The target is the acyl-coenzyme A thioesterase THEM4 from Clostridia, or possibly one domain of it. Its binding site is a stretch of strands and neighbouring loops that mixes hydrophobic and charged side chains.

Target sequence: MEPAGTSLCFGCSRDNPVGLHLKFSVREDGCVYTRFTPDLFHQGYNGILHGGLVATVLDELMANHLIKLGYWAVTARLEVRFRKPIPIGQELLCVSRLLKKRPPYFKLEAWVELPTGERAAEAQAEMMLLKLNGQTAPGGKDTPLKA

The starting design, a helical minibinder of 80 residues: MSELTRRLVARHLANPDDLDRIYDKYEEGGEGIYDDLMALARRFAREEGIEASEADLEEAVEFVSEGYMQQRLRRKYLGQ

Folding the sequences together gives this model.
């Protein structure tokens, strides 16, 4: 997810015709999740979700987790472990959990659950604060330099 | 906003050498950026004679890092 004014985000923008159009929700335990059903245009090897898109979904999910907490952050480090191939055509549940909140530093984990409940992929990210919610978006007129 | 935050932000955004060093270390693969920033804030508080709680230090780090990141991005990537 990018700040306001970036209407063509590949992960979540409805205006990007080739985007994933992910929507993110908070559940009772504080995790953030999205549901995603890959189709044939998301495949790597025939019938299998491209591993790069797995990483993209999990990265977008973790960034949006922080947005819901009022932080705009950029990914500094991302590690993905691929446990099982993910066939296209089935709905996946992707979940993110905050592991460490030490602004400007954040650490999160995320994973893909198959319909069986099994985790097919797992990720961890270190995210760095770009902007606090309620501040002017990047490129705004007044910046903190006047502090 | 605490007195520590106002003074730390003003000093270290005007003269960002210490922040540059801390962020460069982290971008080059180093660890402990939060601990480094907290240490900077503690040293500043001590040198300036400011009594600061842990919450004051955390606030100061959050604000200076936000301001610095905006400044750093403009300098390094936008030519400002």
């Amino acid at each position: 997810m990018e700040p306001a004014g970036t209407s063509l985000c590949f992960g979540c923008s409805r205006d990007n015709p080739v985007g994933l159009h992910l929507k993110f929700s908070v559940r009772e335990d504080g995790c953030v999740y999205t549901r995603f059903t890959p189709d044939l245009f998301h495949q790597g090897y025939n019938g299998i979700l491209h591993g790069g898109l797995v990483a993209t979904v999990l990265d977008e999910l973790m960034a949006n987790h922080l947005i819901k907490l009022g932080y705009w952050a950029v990914t500094a480090r991302l590690e993905v472990r691929f446990r099982k191939p993910i066939p296209i055509g089935q709905e996946l549940l992707c979940v993110s959990r905050l592991l460490k909140k030490r602004p400007p530093y954040f650490k999160l984990e995320a994973w893909v659950e198959l319909p069986t409940g099994e985790r097919a992929a797992e990720a961890q990210a270190e995210m760095m604060l770009l902007k606090l919610n309620g501040q002017t978006a990047p490129g705004g007129k007044d910046t903190p330099l006047k502090a | 906003m605490s007195e520590l935050t106002r003074r730390l932000v003003a000093r270290h955004l005007a003269n960002p050498d210490d922040l540059d060093r801390i962020y460069d270390k982290y971008e080059e693969g180093g660890e402990g950026i939060y601990d480094d920033l907290m240490a900077l804030a503690r040293r500043f508080a001590r040198e300036e004679g400011i009594e600061a709680s842990e919450a004051d230090l955390e606030e100061a780090v959050e604000f200076v890092s936000e301001g610095y990141m905006q400044q750093r991005l403009r300098r390094k990537y936008l030519g400002q």

All structures and binding effects described here are predicted by computation rather than measured in a laboratory.

At the start, binder Tyr23, Tyr26 and Ile33 gather around target Met128. Binder Tyr34, Leu37, Glu62 and Ser65 meet the target's Arg102, Pro103 and Pro104, while binder Glu66, Met69, Gln70 and Leu73 follow the target strand from Leu130 to Leu132. Each variant is made from the working design, the best so far, and compared with it.

## Variant 1

What do Y23F, I33M and Q70M do together?

Result: They are expected to hurt badly. Binder Tyr23 rests on target Met128, Ile33 touches target Tyr105 and Met128, and Gln70 hydrogen-bonds to the backbone of target Leu130. With all three replaced, the binder has no reliable placement, and no single swap can be blamed.

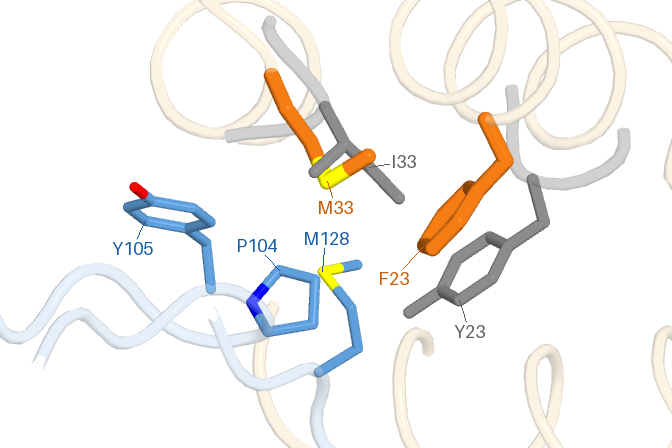
I33M and Y23F near target Pro104, Tyr105 and Met128, with old side chains gray, new ones orange and target residues blue. Each close-up shows one of several predicted models, with close polar atoms joined by dashes; the discussion ignores those that don't recur across predictions.

## Variant 2

How does L73D, in helix 5, fare?

Result: This is expected to be a much weaker binder. Binder Leu73 lies against target Leu130, whereas the aspartate variant gives no dependable complex. A charge beside that hydrophobic side chain is probably costly.

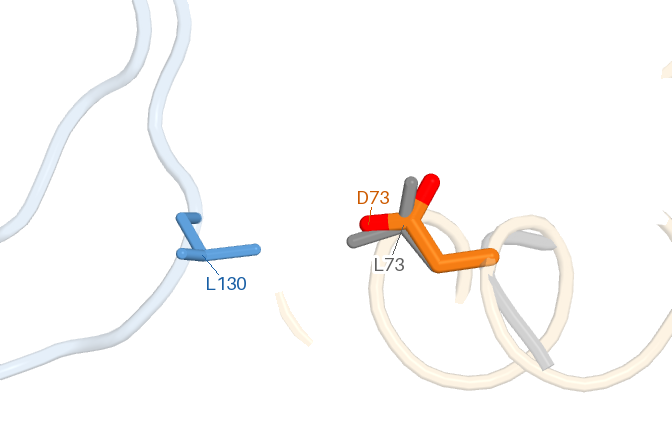
L73D beside target Leu130, overlaid on the earlier design's pose.

## Variant 3

What follows from E66A, in the loop after helix 4?

Result: The swap is expected to enhance affinity, and it enters the working design. Binder Glu66 touched target Lys131 and Leu132 and hydrogen-bonded to the latter's backbone. Alanine gives up that bond and nestles against target Leu129 and Leu132, suggesting that a small nonpolar group suits this spot. The binder shifts, bringing its Glu62 onto target Tyr71, while its Tyr23 leaves target Met128 and its Tyr26 and Ile33 leave target Tyr105.

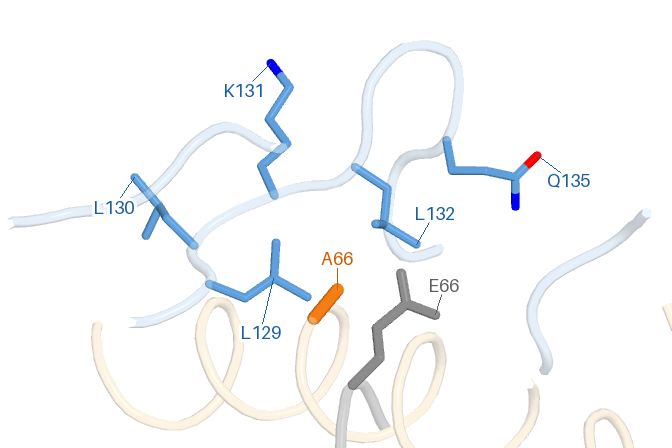
E66A with target Leu129, Lys131 and Leu132.

## Variant 4

Does I33Y, in helix 3, help or hurt?

Result: It is expected to hurt severely. Binder Ile33 now sits against target Pro104 and Met128, and with tyrosine no convincing fit emerges. The larger ring may crowd this nonpolar patch.

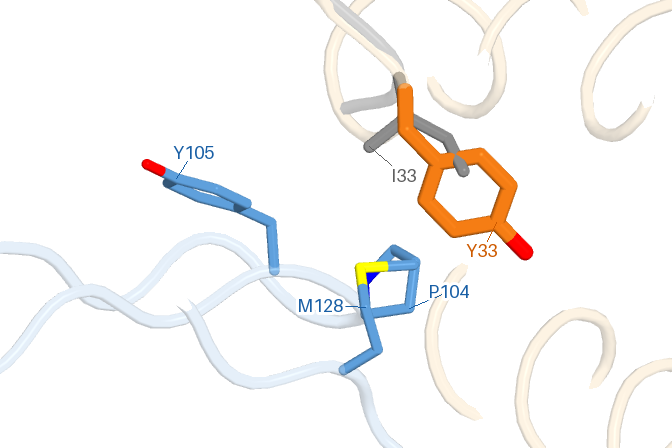
I33Y laid onto the earlier pose, near target Pro104, Tyr105 and Met128.

## Variant 5

What is the effect of R6Y in helix 1?

Result: The swap is expected to reduce affinity. Binder Arg6 has no lasting partner on the target, while tyrosine reaches Thr143 and Pro144 near the target's C-terminus. The added contacts do not explain the decline.

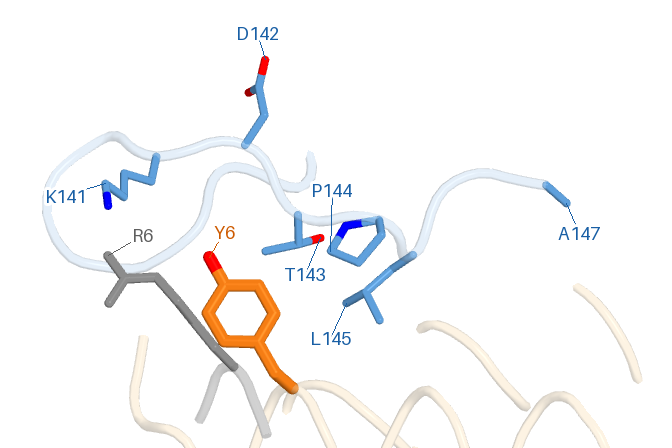
R6Y beside target Thr143 and Pro144.

## Variant 6

What about M1E, at the binder's N-terminus?

Result: Affinity is expected to stay about the same, so the swap is not kept. The binder shifts, but neither methionine nor glutamate steadily touches the target.

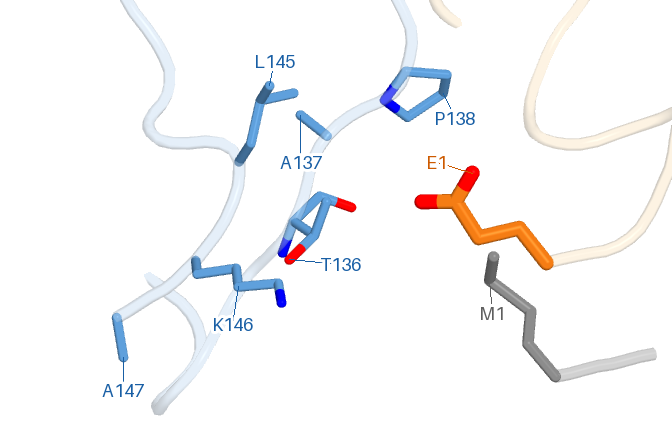
M1E with target Leu145, Lys146 and Ala147.

## Variant 7

How do A10L, E62V and A66W combine?

Result: A far weaker binder is expected, with no trustworthy placement. Binder Ala10 lies off the interface, but Glu62 hydrogen-bonds to target Tyr71, and Ala66 meets target Leu129 and Leu132. Valine cannot make that bond and tryptophan may be too bulky, though their effects cannot be separated.

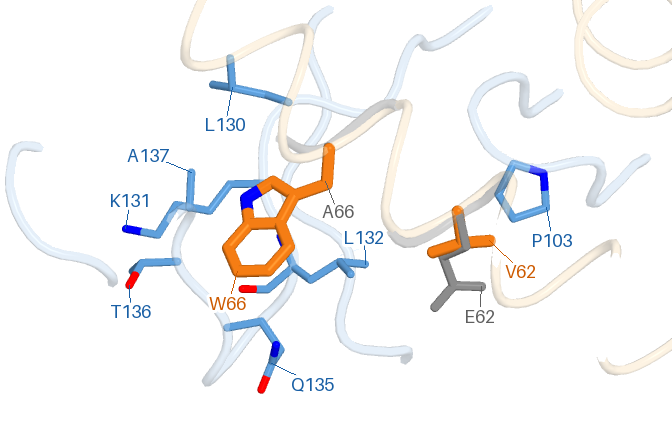
A66W and E62V overlaid on the earlier pose, near target Pro103, Lys131 and Leu132.

## Variant 8

What does adding a hydroxyl through F63Y do?

Result: It is expected to make little difference, and the binder keeps Phe63. Either ring reaches from helix 4 to target Leu132, although tyrosine loses the contact with target Gln135.

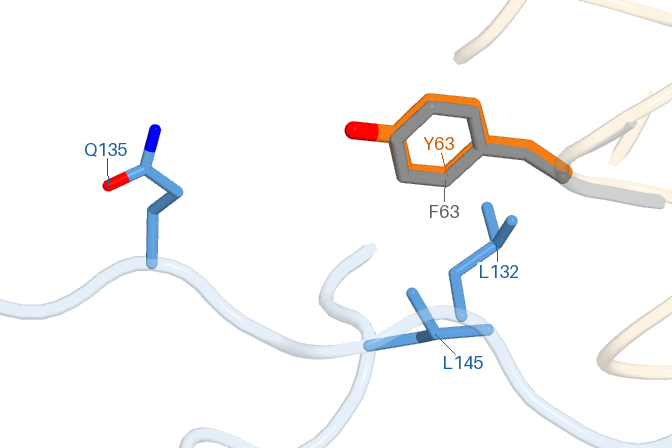
F63Y beside target Leu132 and Gln135.

## Variant 9

Where do V9Y, E62Y and M69F take the design?

Result: Together they are expected to reduce affinity. Binder position 9 stays clear of the target. Binder Tyr62 touches target Tyr71, Leu129 and Leu132 but loses glutamate's hydrogen bond and its contact with target Pro103. Binder Phe69 keeps target Leu130 and adds Val74, and a shift restores contacts with target Tyr105 and Met128. The extra packing may not repay the lost bond, but no swap is tested alone.

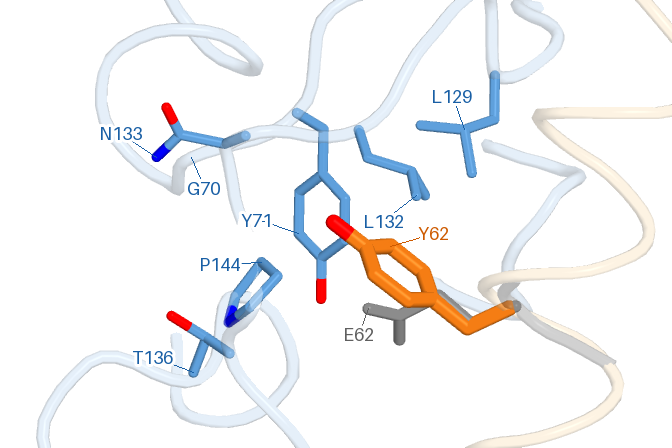
E62Y near target Tyr71, Leu129 and Leu132, with the old binder laid onto the new pose.

## Variant 10

How does the design respond to Y34Q in helix 3?

Result: The swap is expected to reduce affinity sharply. Binder Tyr34 leans on target Arg102, and the glutamine variant cannot be placed with confidence. A long, flexible amide may make a poor partner for that arginine.

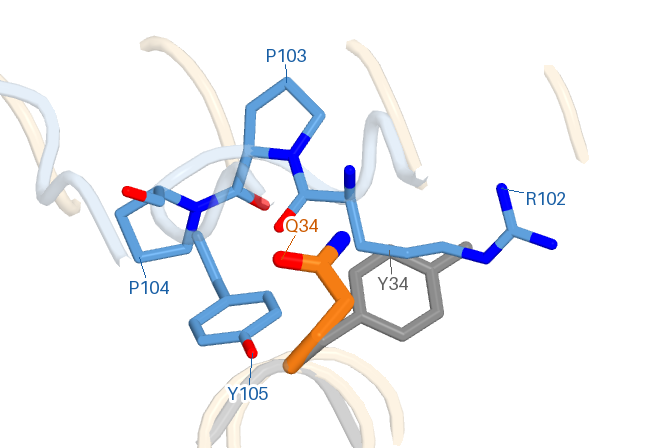
Y34Q superimposed on the earlier pose, beside target Arg102 and Pro103.

## Variant 11

What comes of L13F, I33N and S65N?

Result: The set is expected to hurt greatly, leaving no clear binding arrangement. Binder Leu13 has no regular target contact, but Ile33 and Ser65 both meet target Pro104, and Ile33 also covers target Met128. Polar asparagine at position 33 is a plausible cause, though the other swaps may contribute.

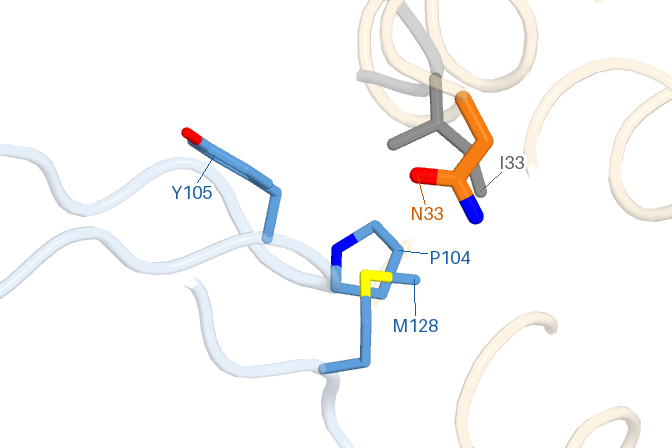
I33N on the earlier pose, with target Pro104, Tyr105 and Met128.

## Variant 12

How does M1A compare?

Result: It is expected neither to help nor to hurt, and is set aside. Binder position 1 still has no steady partner, and binder Glu62 loses touch with target Leu132 at no apparent cost.

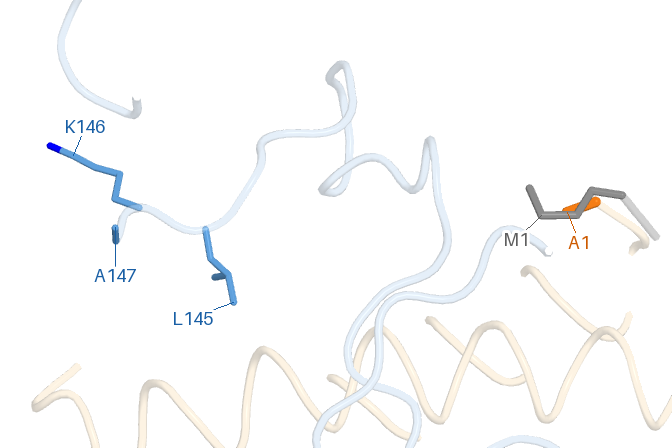
M1A with target Leu145, Lys146 and Ala147.

## Variant 13

What happens with E62W in helix 4?

Result: This is expected to be a weaker binder. Tryptophan keeps glutamate's neighbours and adds target Lys101, Phe106 and Leu129, but the hydrogen bond to target Tyr71 disappears. As the binder moves, its Tyr34 and Val61 reach target Pro103 and its Ile33 leaves target Met128. These losses seem to outweigh the broader contact.

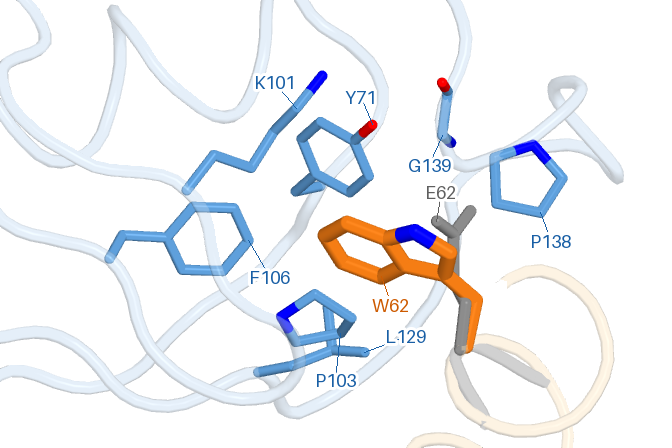
E62W among target Tyr71, Pro103 and Phe106, with the old binder laid onto the new pose.

## Variant 14

Do A14L, E62N and Q70K help or hurt?

Result: They are expected to hurt heavily, and no reliable complex forms in the model. Binder Ala14 is outside the interface, whereas Glu62 and Gln70 hydrogen-bond to target Tyr71 and the Leu130 backbone, respectively. Disturbing those bonds could be responsible, but the swaps are not isolated.

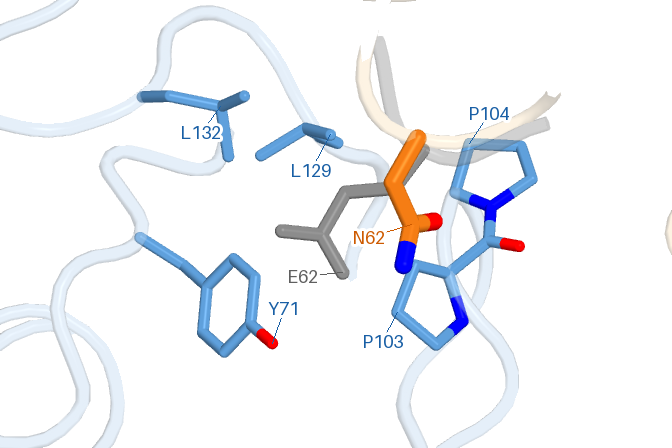
E62N overlaid on the earlier pose, near target Tyr71, Pro103 and Leu132.

## Variant 15

What does G29D do in the loop before helix 3?

Result: It is expected to help, and joins E66A in the working design. Binder Gly29 had no steady contact, and aspartate lies near target Glu126, a like charge that should repel it. The benefit may be indirect: binder Glu31 gains a salt bridge to target Lys100 and settles against Tyr105, although binder Tyr26 leaves target Met128. Replacing flexible glycine perhaps favors this loop arrangement.

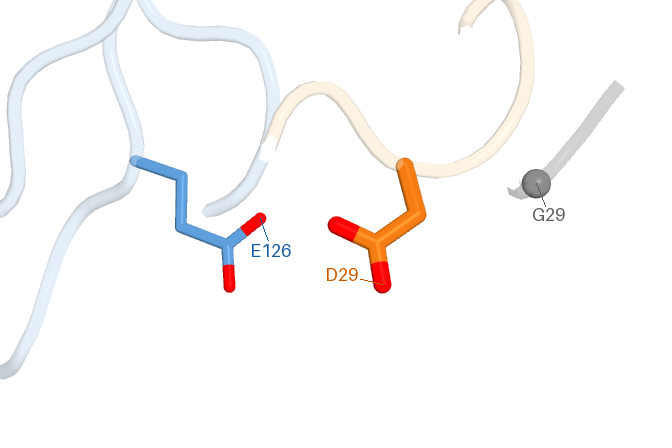
G29D near target Glu126, with the old binder superimposed on the new pose.

## Variant 16

How do M1Y, Y23M and A66F fare?

Result: The combination is expected to reduce affinity greatly, and its placement is uncertain. Binder Met1 is off the interface, Tyr23 only grazes target Pro104 and Met128, and Ala66 fits against target Leu129, Lys131 and Leu132. Crowding at position 66 would agree with variant 7, though both involve other swaps.

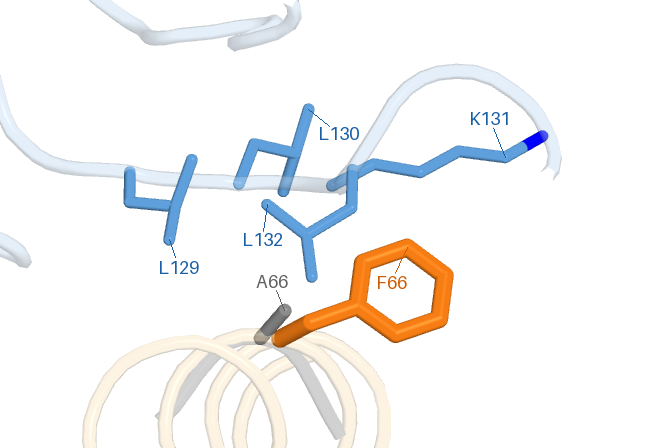
A66F laid onto the earlier pose, beside target Leu129 through Leu132.

## Variant 17

What is the joint effect of Y34T, Q71R and L73M?

Result: This is expected to be a stronger binder, and all three swaps enter the working design. Binder Thr34 keeps tyrosine's contact with target Arg102 and adds a hydrogen bond to its backbone. In helix 5, binder position 71 remains unengaged, and Met73 gives up leucine's faint touch on target Leu130.

The binder shifts so that its Gly67 bonds with target Leu130, backbone to backbone. Meanwhile its Met69 leaves that residue, and its Ala66 leaves target Leu129 and Lys131. The new hydrogen bonds may explain the gain, but no one swap can take credit.

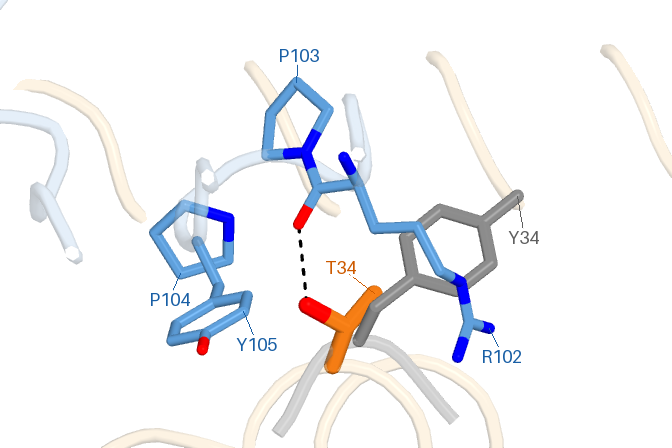
Y34T beside target Arg102, Pro103 and Pro104.

## Variant 18

What follows from E31W, in the loop before helix 3?

Result: The swap is expected to hurt badly. Binder Glu31 pairs with target Lys100 and touches Tyr105, while tryptophan finds no lasting partner. The binder moves, regaining some packing through its Tyr26 and Ala66 but losing the Gly67 backbone bond and Glu62's contact with target Leu132. The salt bridge appears to matter more than any repulsion from nearby target Glu126.

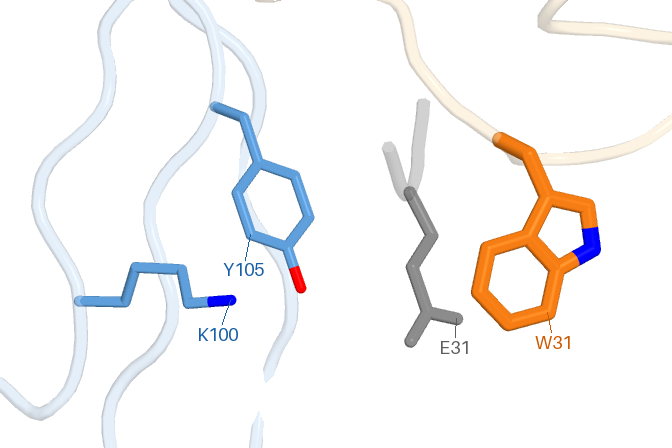
E31W with target Lys100 and Tyr105.

## Variant 19

How does A66D affect the design?

Result: A much weaker binder is expected. Binder Ala66 rests on target Leu132, and the aspartate variant has no convincing fit. As with the original glutamate, a carboxylate probably suits this hydrophobic spot poorly, and the shorter side chain may hold its charge closer to the leucine.

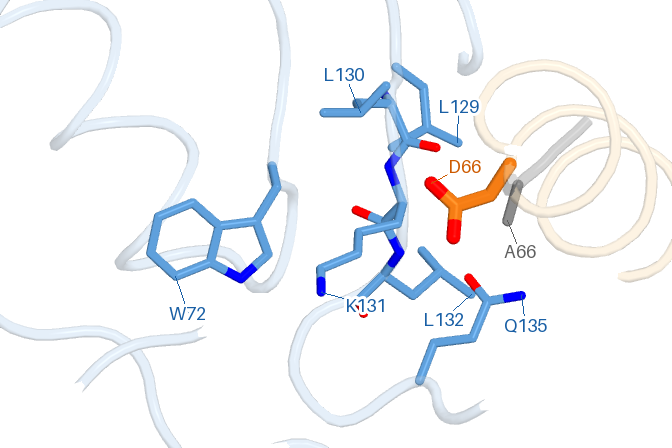
A66D overlaid on the earlier pose, near target Leu129, Lys131 and Leu132.

## The best design and its lessons

Variant 17 is the best overall. It carries G29D, Y34T, E66A, Q71R and L73M, has a confidently modelled interface, and is expected to be a far stronger binder than the start.

Final sequence: MSELTRRLVARHLANPDDLDRIYDKYEEDGEGITDDLMALARRFAREEGIEASEADLEEAVEFVSAGYMQRRMRRKYLGQ

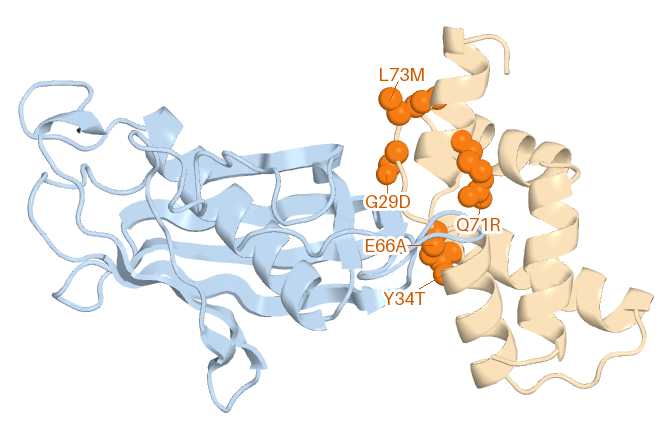
The whole final complex, with the target pale blue, the binder pale orange and side chains that differ from the start as orange spheres.

The predictions favor compact side chains against the target's hydrophobic surface: binder Ile33 on target Met128, binder Leu37 and Ser65 on target Pro104, and binder Ala66 on target Leu132. That leucine also accepts phenylalanine or tyrosine at binder position 63, and binder Gln70 rests on target Leu130.

They also favor well-placed polar partners. Binder Glu31 and Asp35 form salt bridges with target Lys100 and Arg102, respectively, and binder Glu62 hydrogen-bonds to target Tyr71. Binder Thr34 and Gly67 bond to the target backbone at Arg102 and Leu130.

On the binder, the predictions disfavor aspartate at 66 or 73, glutamine at 34, and large aromatic rings at 6, 31, 33, 62 and probably 66. Added bulk is expected to serve this target less well than a close fit that preserves its hydrogen bonds and salt bridges.